The target was the DUF5666 domain-containing protein from Haladaptatus.

Target sequence: MTLVQTLGDVELGERIRMTVDGDSTIEGEATPVDYDPEERLRVEIDGEEDSRVRRDVRADRKNGDWTTPKVRRYTPNQGDWAVRGVVTDVRIEER

Starting nanobody, numbered sequentially along the chain like the target: QVQLQESGGGLVQAGGSLRLSCAASGNRYSFYYMGWYRQAPGKEREFVAAIFYDGDTDYADSVKGRFTISRDNAKNTVYLQMNSLKPEDTAVYYCASGGPDYWGQGTQVTVSS

A model of the two together, with the target as the first chain:
Amino acid sequence: MTLVQTLGDVELGERIRMTVDGDSTIEGEATPVDYDPEERLRVEIDGEEDSRVRRDVRADRKNGDWTTPKVRRYTPNQGDWAVRGVVTDVRIEER
Amino acid sequence: QVQLQESGGGLVQAGGSLRLSCAASGNRYSFYYMGWYRQAPGKEREFVAAIFYDGDTDYADSVKGRFTISRDNAKNTVYLQMNSLKPEDTAVYYCASGGPDYWGQGTQVTVSS
């Protein structure tokens, strides 16, 4: 299964584990907030130390091809979602 | 496709109030993050307020306590209640969605002293 297909199968409250940039790991409880197989995917992941900071994984479909999923971090008071890395592996835990 | 249309702008005296609306159409999933941004002449576009799928909100420091963002998921509409308006709030206000990736055309807010 592709990274997008695995992320698209995530259900509310499932825990996921991701490898980012081939070497670091992010894990947490997932909330699927956007998935359209023809347009885009967004999954929020909890576990940030500051609860005001939000974190997601985003991919978009362009001309029939998916972009590689990227981890983003939301900066409070600035309204900015900044890319923090590229997802290289993902699995759903406790399935 | 995603379309965002703002309304509710206008001319108001300092200390007054306005309520902006943003009606969204297109794929419903695209609207899980909605925000307001503004741009005054000669300045960069700046963040005003955001609302998330779970109802959590975020505000720029300059508007905290005066502005309130809310949403009506049944109507796919986001609102910005602006109270205690100041001349410094004069700008074109834009509704946005995604990160943001989609923008409305903007609505003018003019606050006179």

All structures and effects here were computed by a prediction model, and none was confirmed by experiment.

The first variant was A50I, in the binder's CDR2, where Ala50 barely reached the target's Tyr74. It was predicted to be an affinity-enhancing change and became the parent sequence. Ile50 also only grazed Tyr74, but the binder's Tyr33 left that ring to pack on the target's Val33 and Arg42 and hydrogen-bond to Glu44. The benefit may therefore have come from repositioning a neighbor.

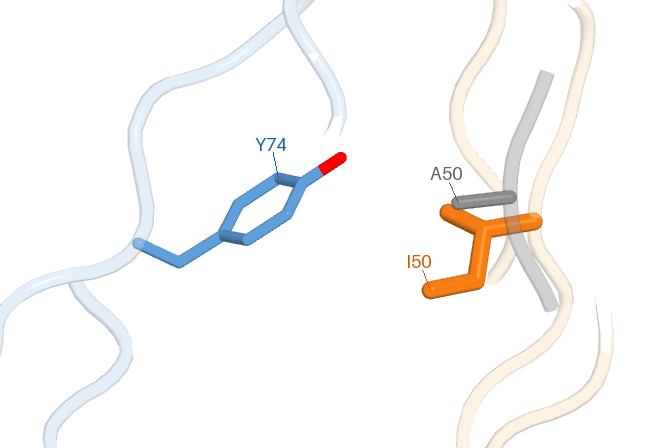
A50I beside the target's Tyr74, with the old side chain gray, the new one orange and target residues blue. Here and below, any dashes link polar atoms that lie close in one sampled model; the text goes by what most predictions agree on, which may be fewer bonds.

F52A removed a CDR2 ring that packed on the target's Arg54 and Tyr74. The predicted effect on binding was a large decrease. No reliable pose emerged, suggesting that a methyl group could not replace the broad surface that phenylalanine laid against those residues.

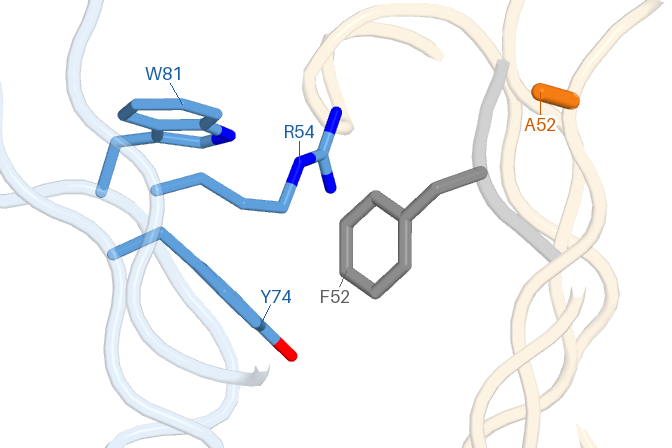
F52A with the target's Arg54, Tyr74 and Trp81.

D58L replaced a CDR2 aspartate that hydrogen-bonded to the target's Tyr74 and Asn77 and packed on Tyr74 and Pro76. The modelled hold on the target became far looser, and the binder could not be placed with confidence. Leucine is similar in shape, but its side chain cannot hydrogen-bond, which probably explained the loss.

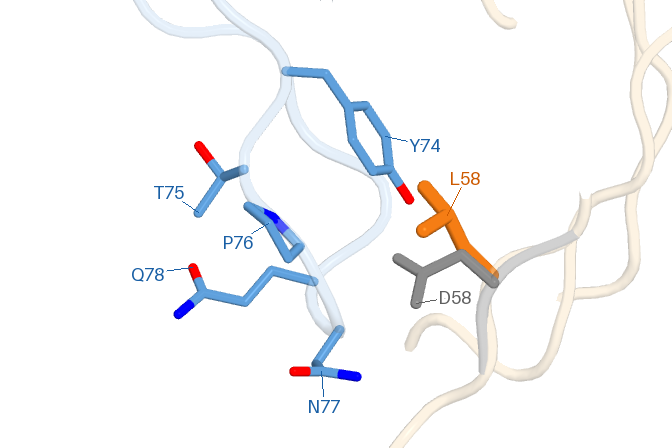
D58L laid onto the parent's pose, with target residues Tyr74 through Gln78.

D54E lengthened the CDR2 side chain that formed a salt bridge with the target's Arg54. Predicted affinity was severely compromised. The bridge survived, but Glu54 lay near the like charge of the target's Glu44, and the binder's Tyr29 and Tyr53 lost packing on the target's Asp34 and Thr31, respectively. Reach apparently mattered as well as charge.

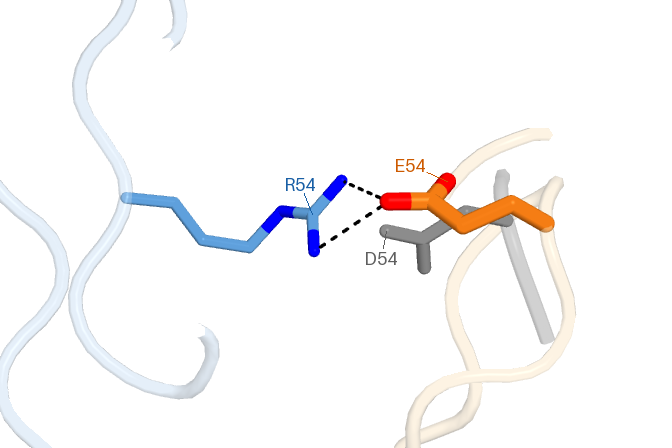
D54E with the target's Arg54.

Y29G stripped the side chain from a CDR1 tyrosine resting on the target's Pro32, Val33 and Asp34. Affinity was expected to sink below that of the parent sequence. Gly29 only brushed Val33 and Asp34, and a new hydrogen bond from the binder's Ser30 to Asp34 seemingly could not repay the lost packing.

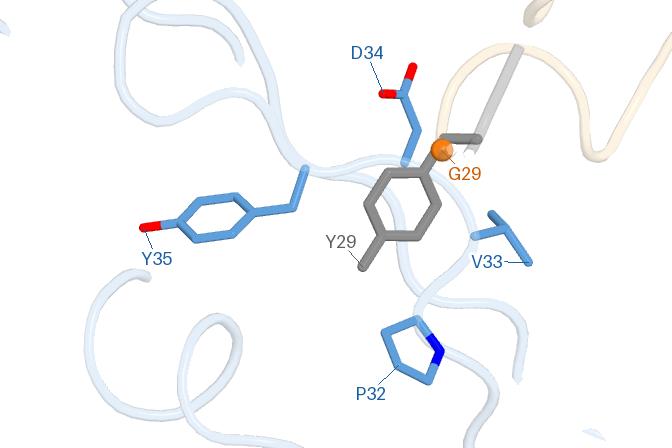
Y29G with the target's Pro32, Val33, Asp34 and Tyr35.

Y53S shrank a CDR2 residue that packed on the target's Thr31. This was modelled as an affinity-reducing change. Ser53 hydrogen-bonded to the target's Glu44 but gave up the packing, so covering this strand was probably worth more than a polar contact alone.

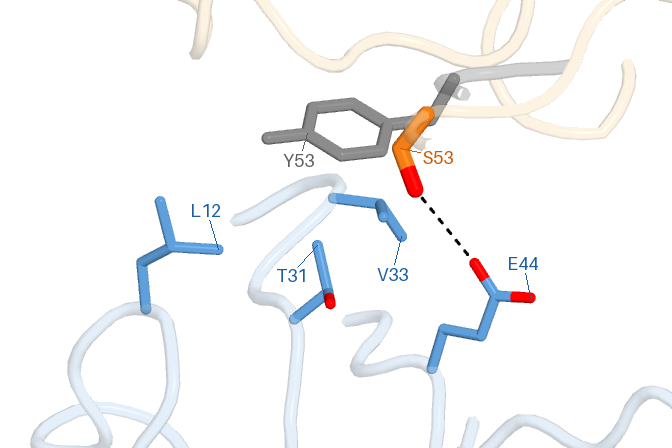
Y53S with the target's Leu12, Thr31, Val33 and Glu44.

G98Y added a ring in CDR3, where Gly98 had scarcely touched the target's Arg42. Computed binding showed essentially no change, and the mutation was not kept. Tyr98 packed on the target's Asp34, Arg40 and Arg42 and hydrogen-bonded to the backbone of Leu41 and Arg42. However, the binder's Tyr29, Tyr32 and Tyr33 all lost their packing on the target's Val33, so gains and losses may have cancelled.

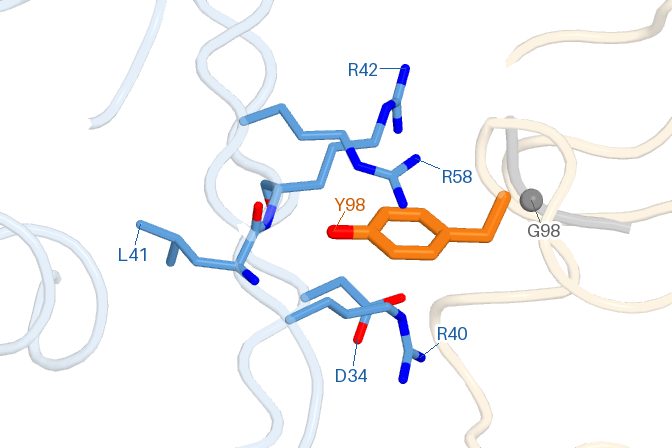
G98Y with the target's Asp34, Arg40, Leu41, Arg42 and Arg58.

D101L+Y102R altered adjacent CDR3 residues. Asp101 formed salt bridges with the target's Arg40 and Arg58, though it sat near the acidic Asp34, and Tyr102 hydrogen-bonded to Arg40. The pair left the predicted grip much looser, with no dependable pose. Removing an acid and adding a base beside target arginines plausibly turned attraction into repulsion, although neither mutation was tested alone.

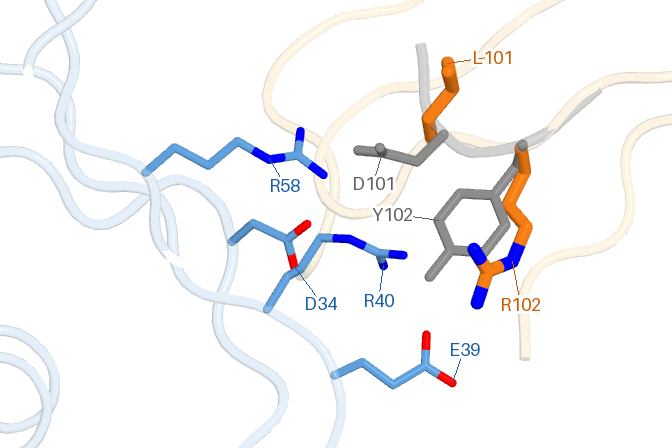
D101L+Y102R laid onto the parent's pose, with the target's Asp34, Glu39, Arg40 and Arg58.

Y32P+Y33D replaced neighboring CDR1 tyrosines. Tyr32 packed on the target's Val33, while Tyr33 packed on Val33, Arg42 and Trp81 and hydrogen-bonded to Glu44. Predicted affinity improved, and this variant became the parent sequence. Pro32 made only light contact, whereas Asp33 formed a salt bridge with Arg42 and packed on Trp81, despite the nearby charge of Glu44. The binder's Ile50 and Phe52 also settled onto the target's Tyr74 and Trp81, respectively. Charge pairing and closer packing may both have contributed.

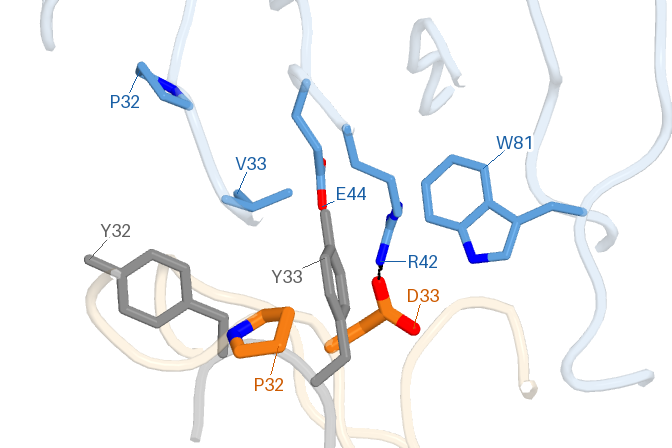
Y32P+Y33D with the target's Pro32, Val33, Arg42, Glu44 and Trp81.

R28L+D58I changed the binder's Arg28, which skimmed the target's Tyr35 and Pro37, and Asp58, still hydrogen-bonded to Tyr74 and the Asn77 backbone. Affinity was expected to fall far below that of the parent sequence, and no trustworthy pose was found. The resemblance to D58L pointed toward the lost aspartate, though R28L could have contributed.

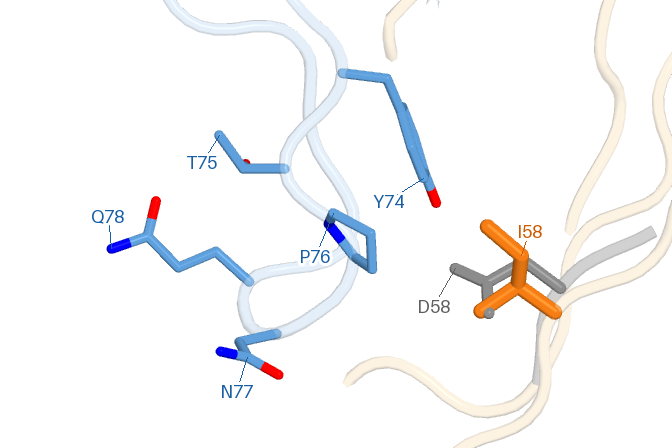
D58I with target residues Tyr74 through Gln78.

D33Y restored the binder's original tyrosine while keeping Pro32, removing the aspartate that paired with the target's Arg42 and packed on Trp81. It was predicted to be a strongly affinity-reducing change. Tyr33 hardly touched either residue, and the binder's Tyr53 lost a hydrogen bond to the target's Thr31. This isolated the value of Asp33, probably through its salt bridge, at least with proline beside it.

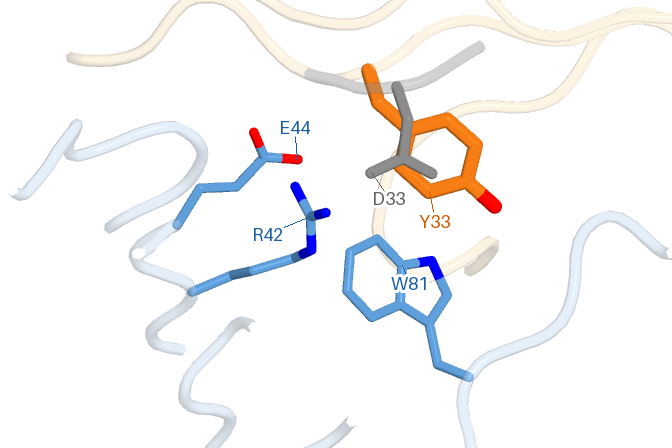
D33Y with the target's Arg42, Glu44 and Trp81.

G99R+D101L modified CDR3, where Gly99 lay loosely against the target's Arg58, Arg72, Asp80 and Trp81, and Asp101 formed a salt bridge with Arg58. The computed result was a decrease in binding. Arg99 packed on Arg58 and hydrogen-bonded to it through its own backbone, but brought like charges together, while Leu101 found no stable contact. Again, making CDR3 more positive seemed to suit this basic patch poorly.

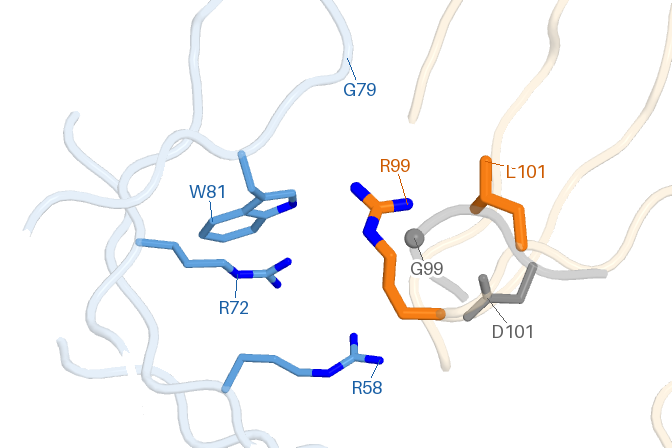
G99R+D101L with the parent binder laid onto the new pose, beside the target's Arg58, Arg72, Gly79 and Trp81.

Y53W+D56V changed CDR2. Tyr53 packed on the target's Thr31, Val33 and Glu44 and hydrogen-bonded to Thr31, while Asp56 formed a salt bridge with Arg54. The modelled hold became tighter, making this the parent sequence. Trp53 kept that packing and hydrogen-bonded to Glu44, and Val56 packed on the target's Ser51 and Arg52. The binder's Ser30 also gained a hydrogen bond to the target's Val33 backbone. A broader ring and new loop contacts may have outweighed the lost bridge, but the credit could not be divided.

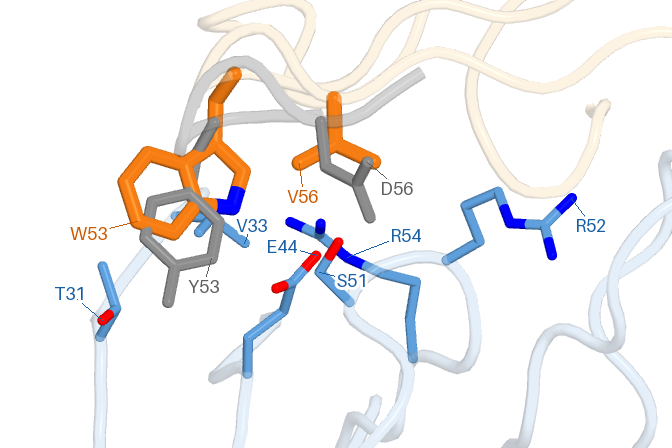
Y53W+D56V with the target's Thr31, Val33, Glu44, Ser51, Arg52 and Arg54.

F52Q+Y59N replaced the binder's Phe52, packed on the target's Arg54 and Tyr74, and Tyr59, which barely met Asn77. Predicted affinity was badly compromised. Gln52 kept Arg54 but lost Tyr74, Asn59 remained peripheral, and several CDR1 contacts disappeared. Given F52A, the missing phenylalanine was the likelier cause.

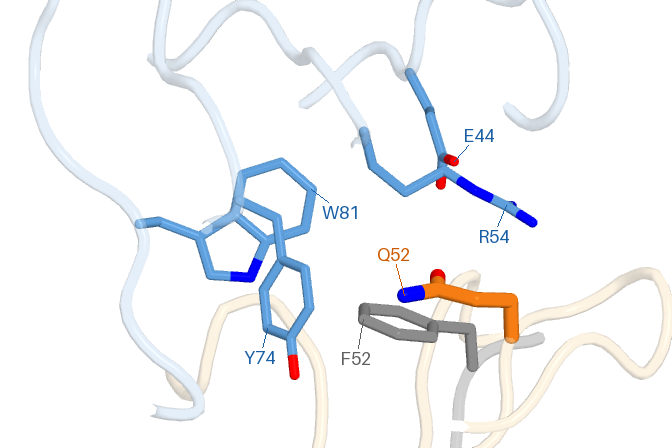
F52Q with the target's Glu44, Arg54, Tyr74 and Trp81.

F52V+P100Q exchanged the same phenylalanine along with CDR3's Pro100, which grazed the target's Gly79. Affinity was expected to drop well below that of the parent sequence. The pose shifted, with Gln100 hydrogen-bonding to the Gly79 backbone and Val52 packing on the target's Arg54 but not Tyr74. Valine is hydrophobic but was probably too short to span both, although P100Q was not separately assessed.

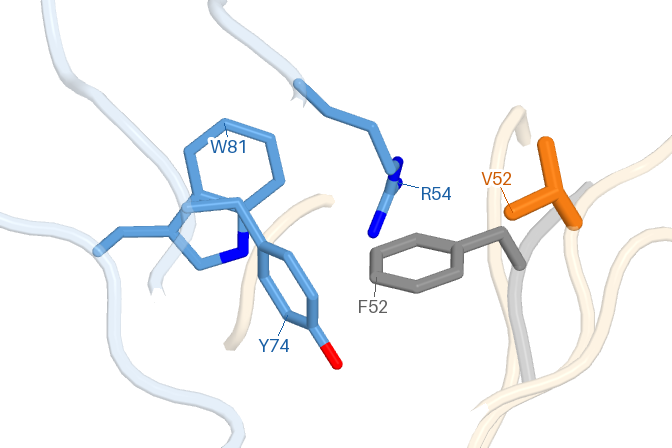
F52V with the target's Arg54, Tyr74 and Trp81.

D54S removed the binder's charge from its salt bridge with the target's Arg54. This was modelled as a sharply affinity-reducing change. Ser54 barely reached the arginine, and the neighboring Trp53 lost its packing on the target's Val33 and its hydrogen bond to Glu44. The bridge may thus have helped position the whole loop.

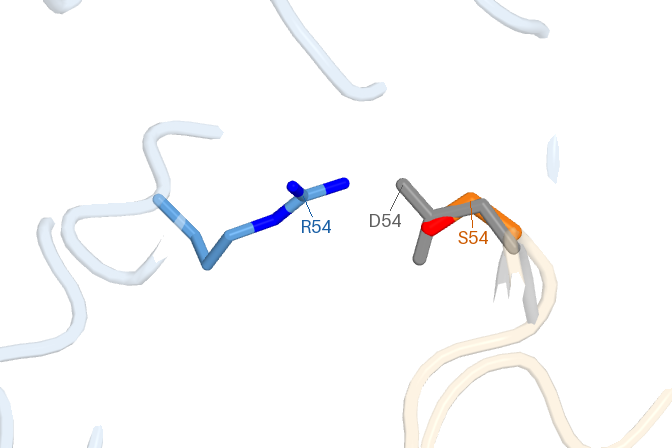
D54S with the target's Arg54.

D54N replaced the same salt-bridging aspartate with its neutral amide. Predicted binding decreased, though less than with serine or glutamate. Asn54 retained a hydrogen bond to the target's Arg54. Together, these substitutions suggested that the site needed both aspartate's length and its charge.

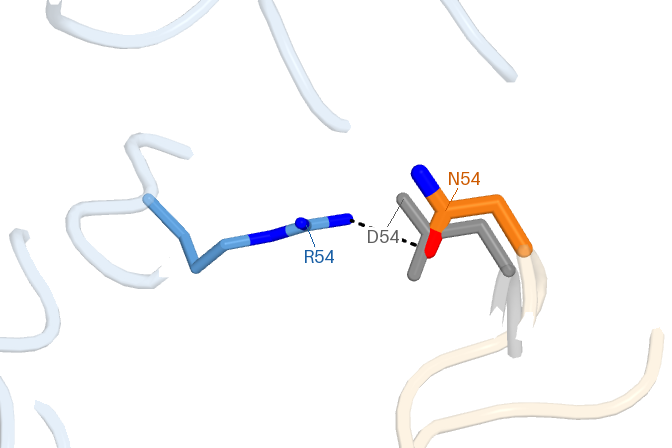
D54N with the target's Arg54.

I50T+F52Y added polarity to binder residues that both packed on the target's Tyr74, with Phe52 also touching Arg54. The predicted grip became far looser, and no convincing pose remained. Hydroxyl groups may have been poorly tolerated in this packed patch, but no contacts were available to show which mutation was responsible.

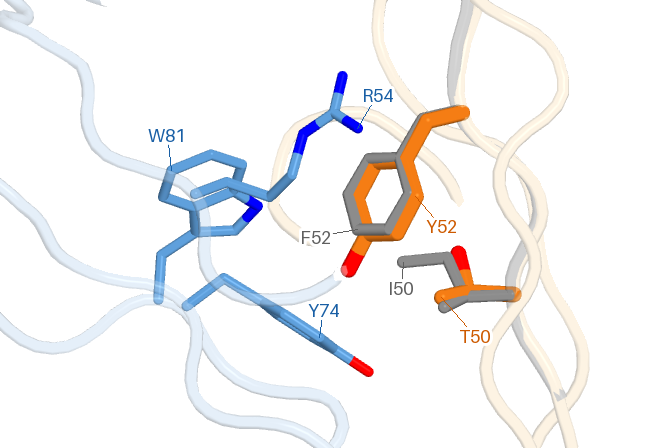
I50T+F52Y laid onto the parent's pose, with the target's Arg54, Tyr74 and Trp81.

The best design carried Y32P+Y33D+A50I+Y53W+D56V. Its interface was modelled with confidence, and its predicted binding far exceeded that of the starting nanobody.

Final sequence: QVQLQESGGGLVQAGGSLRLSCAASGNRYSFPDMGWYRQAPGKEREFVAIIFWDGVTDYADSVKGRFTISRDNAKNTVYLQMNSLKPEDTAVYYCASGGPDYWGQGTQVTVSS

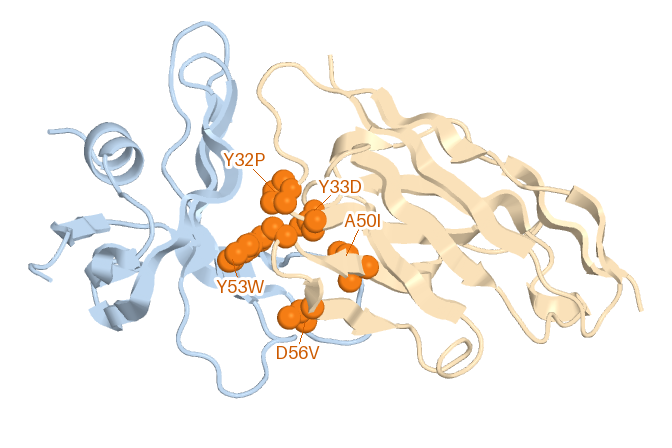
The final complex, with the target pale blue, the binder pale orange and the mutated side chains as orange spheres.

Overall, the predictions favored a binder that met this target's arginines with well-placed aspartates: Asp33 for Arg42, Asp54 for Arg54 and, less certainly, Asp101 for Arg58. The binder's Asp58 appeared crucial, hydrogen-bonding to the target's Tyr74 and Asn77 backbone and finally pairing with Arg52. Packing was best served by the binder's Ile50 and Phe52 against the target's Tyr74, and by large aromatics at binder positions 29 and 53 along the strand from Thr31 to Asp34. Pro32 and Val56 succeeded within pairs, while the framework's Tyr37 and Phe47, never varied, contacted the target's Asn77 to Gly79 loop.

The predictions argued against replacing the binder's Phe52, lengthening or neutralizing Asp54, making position 58 hydrophobic, shrinking the aromatics at 29 and 53, or making CDR3 more positive near the target's Arg40 and Arg58.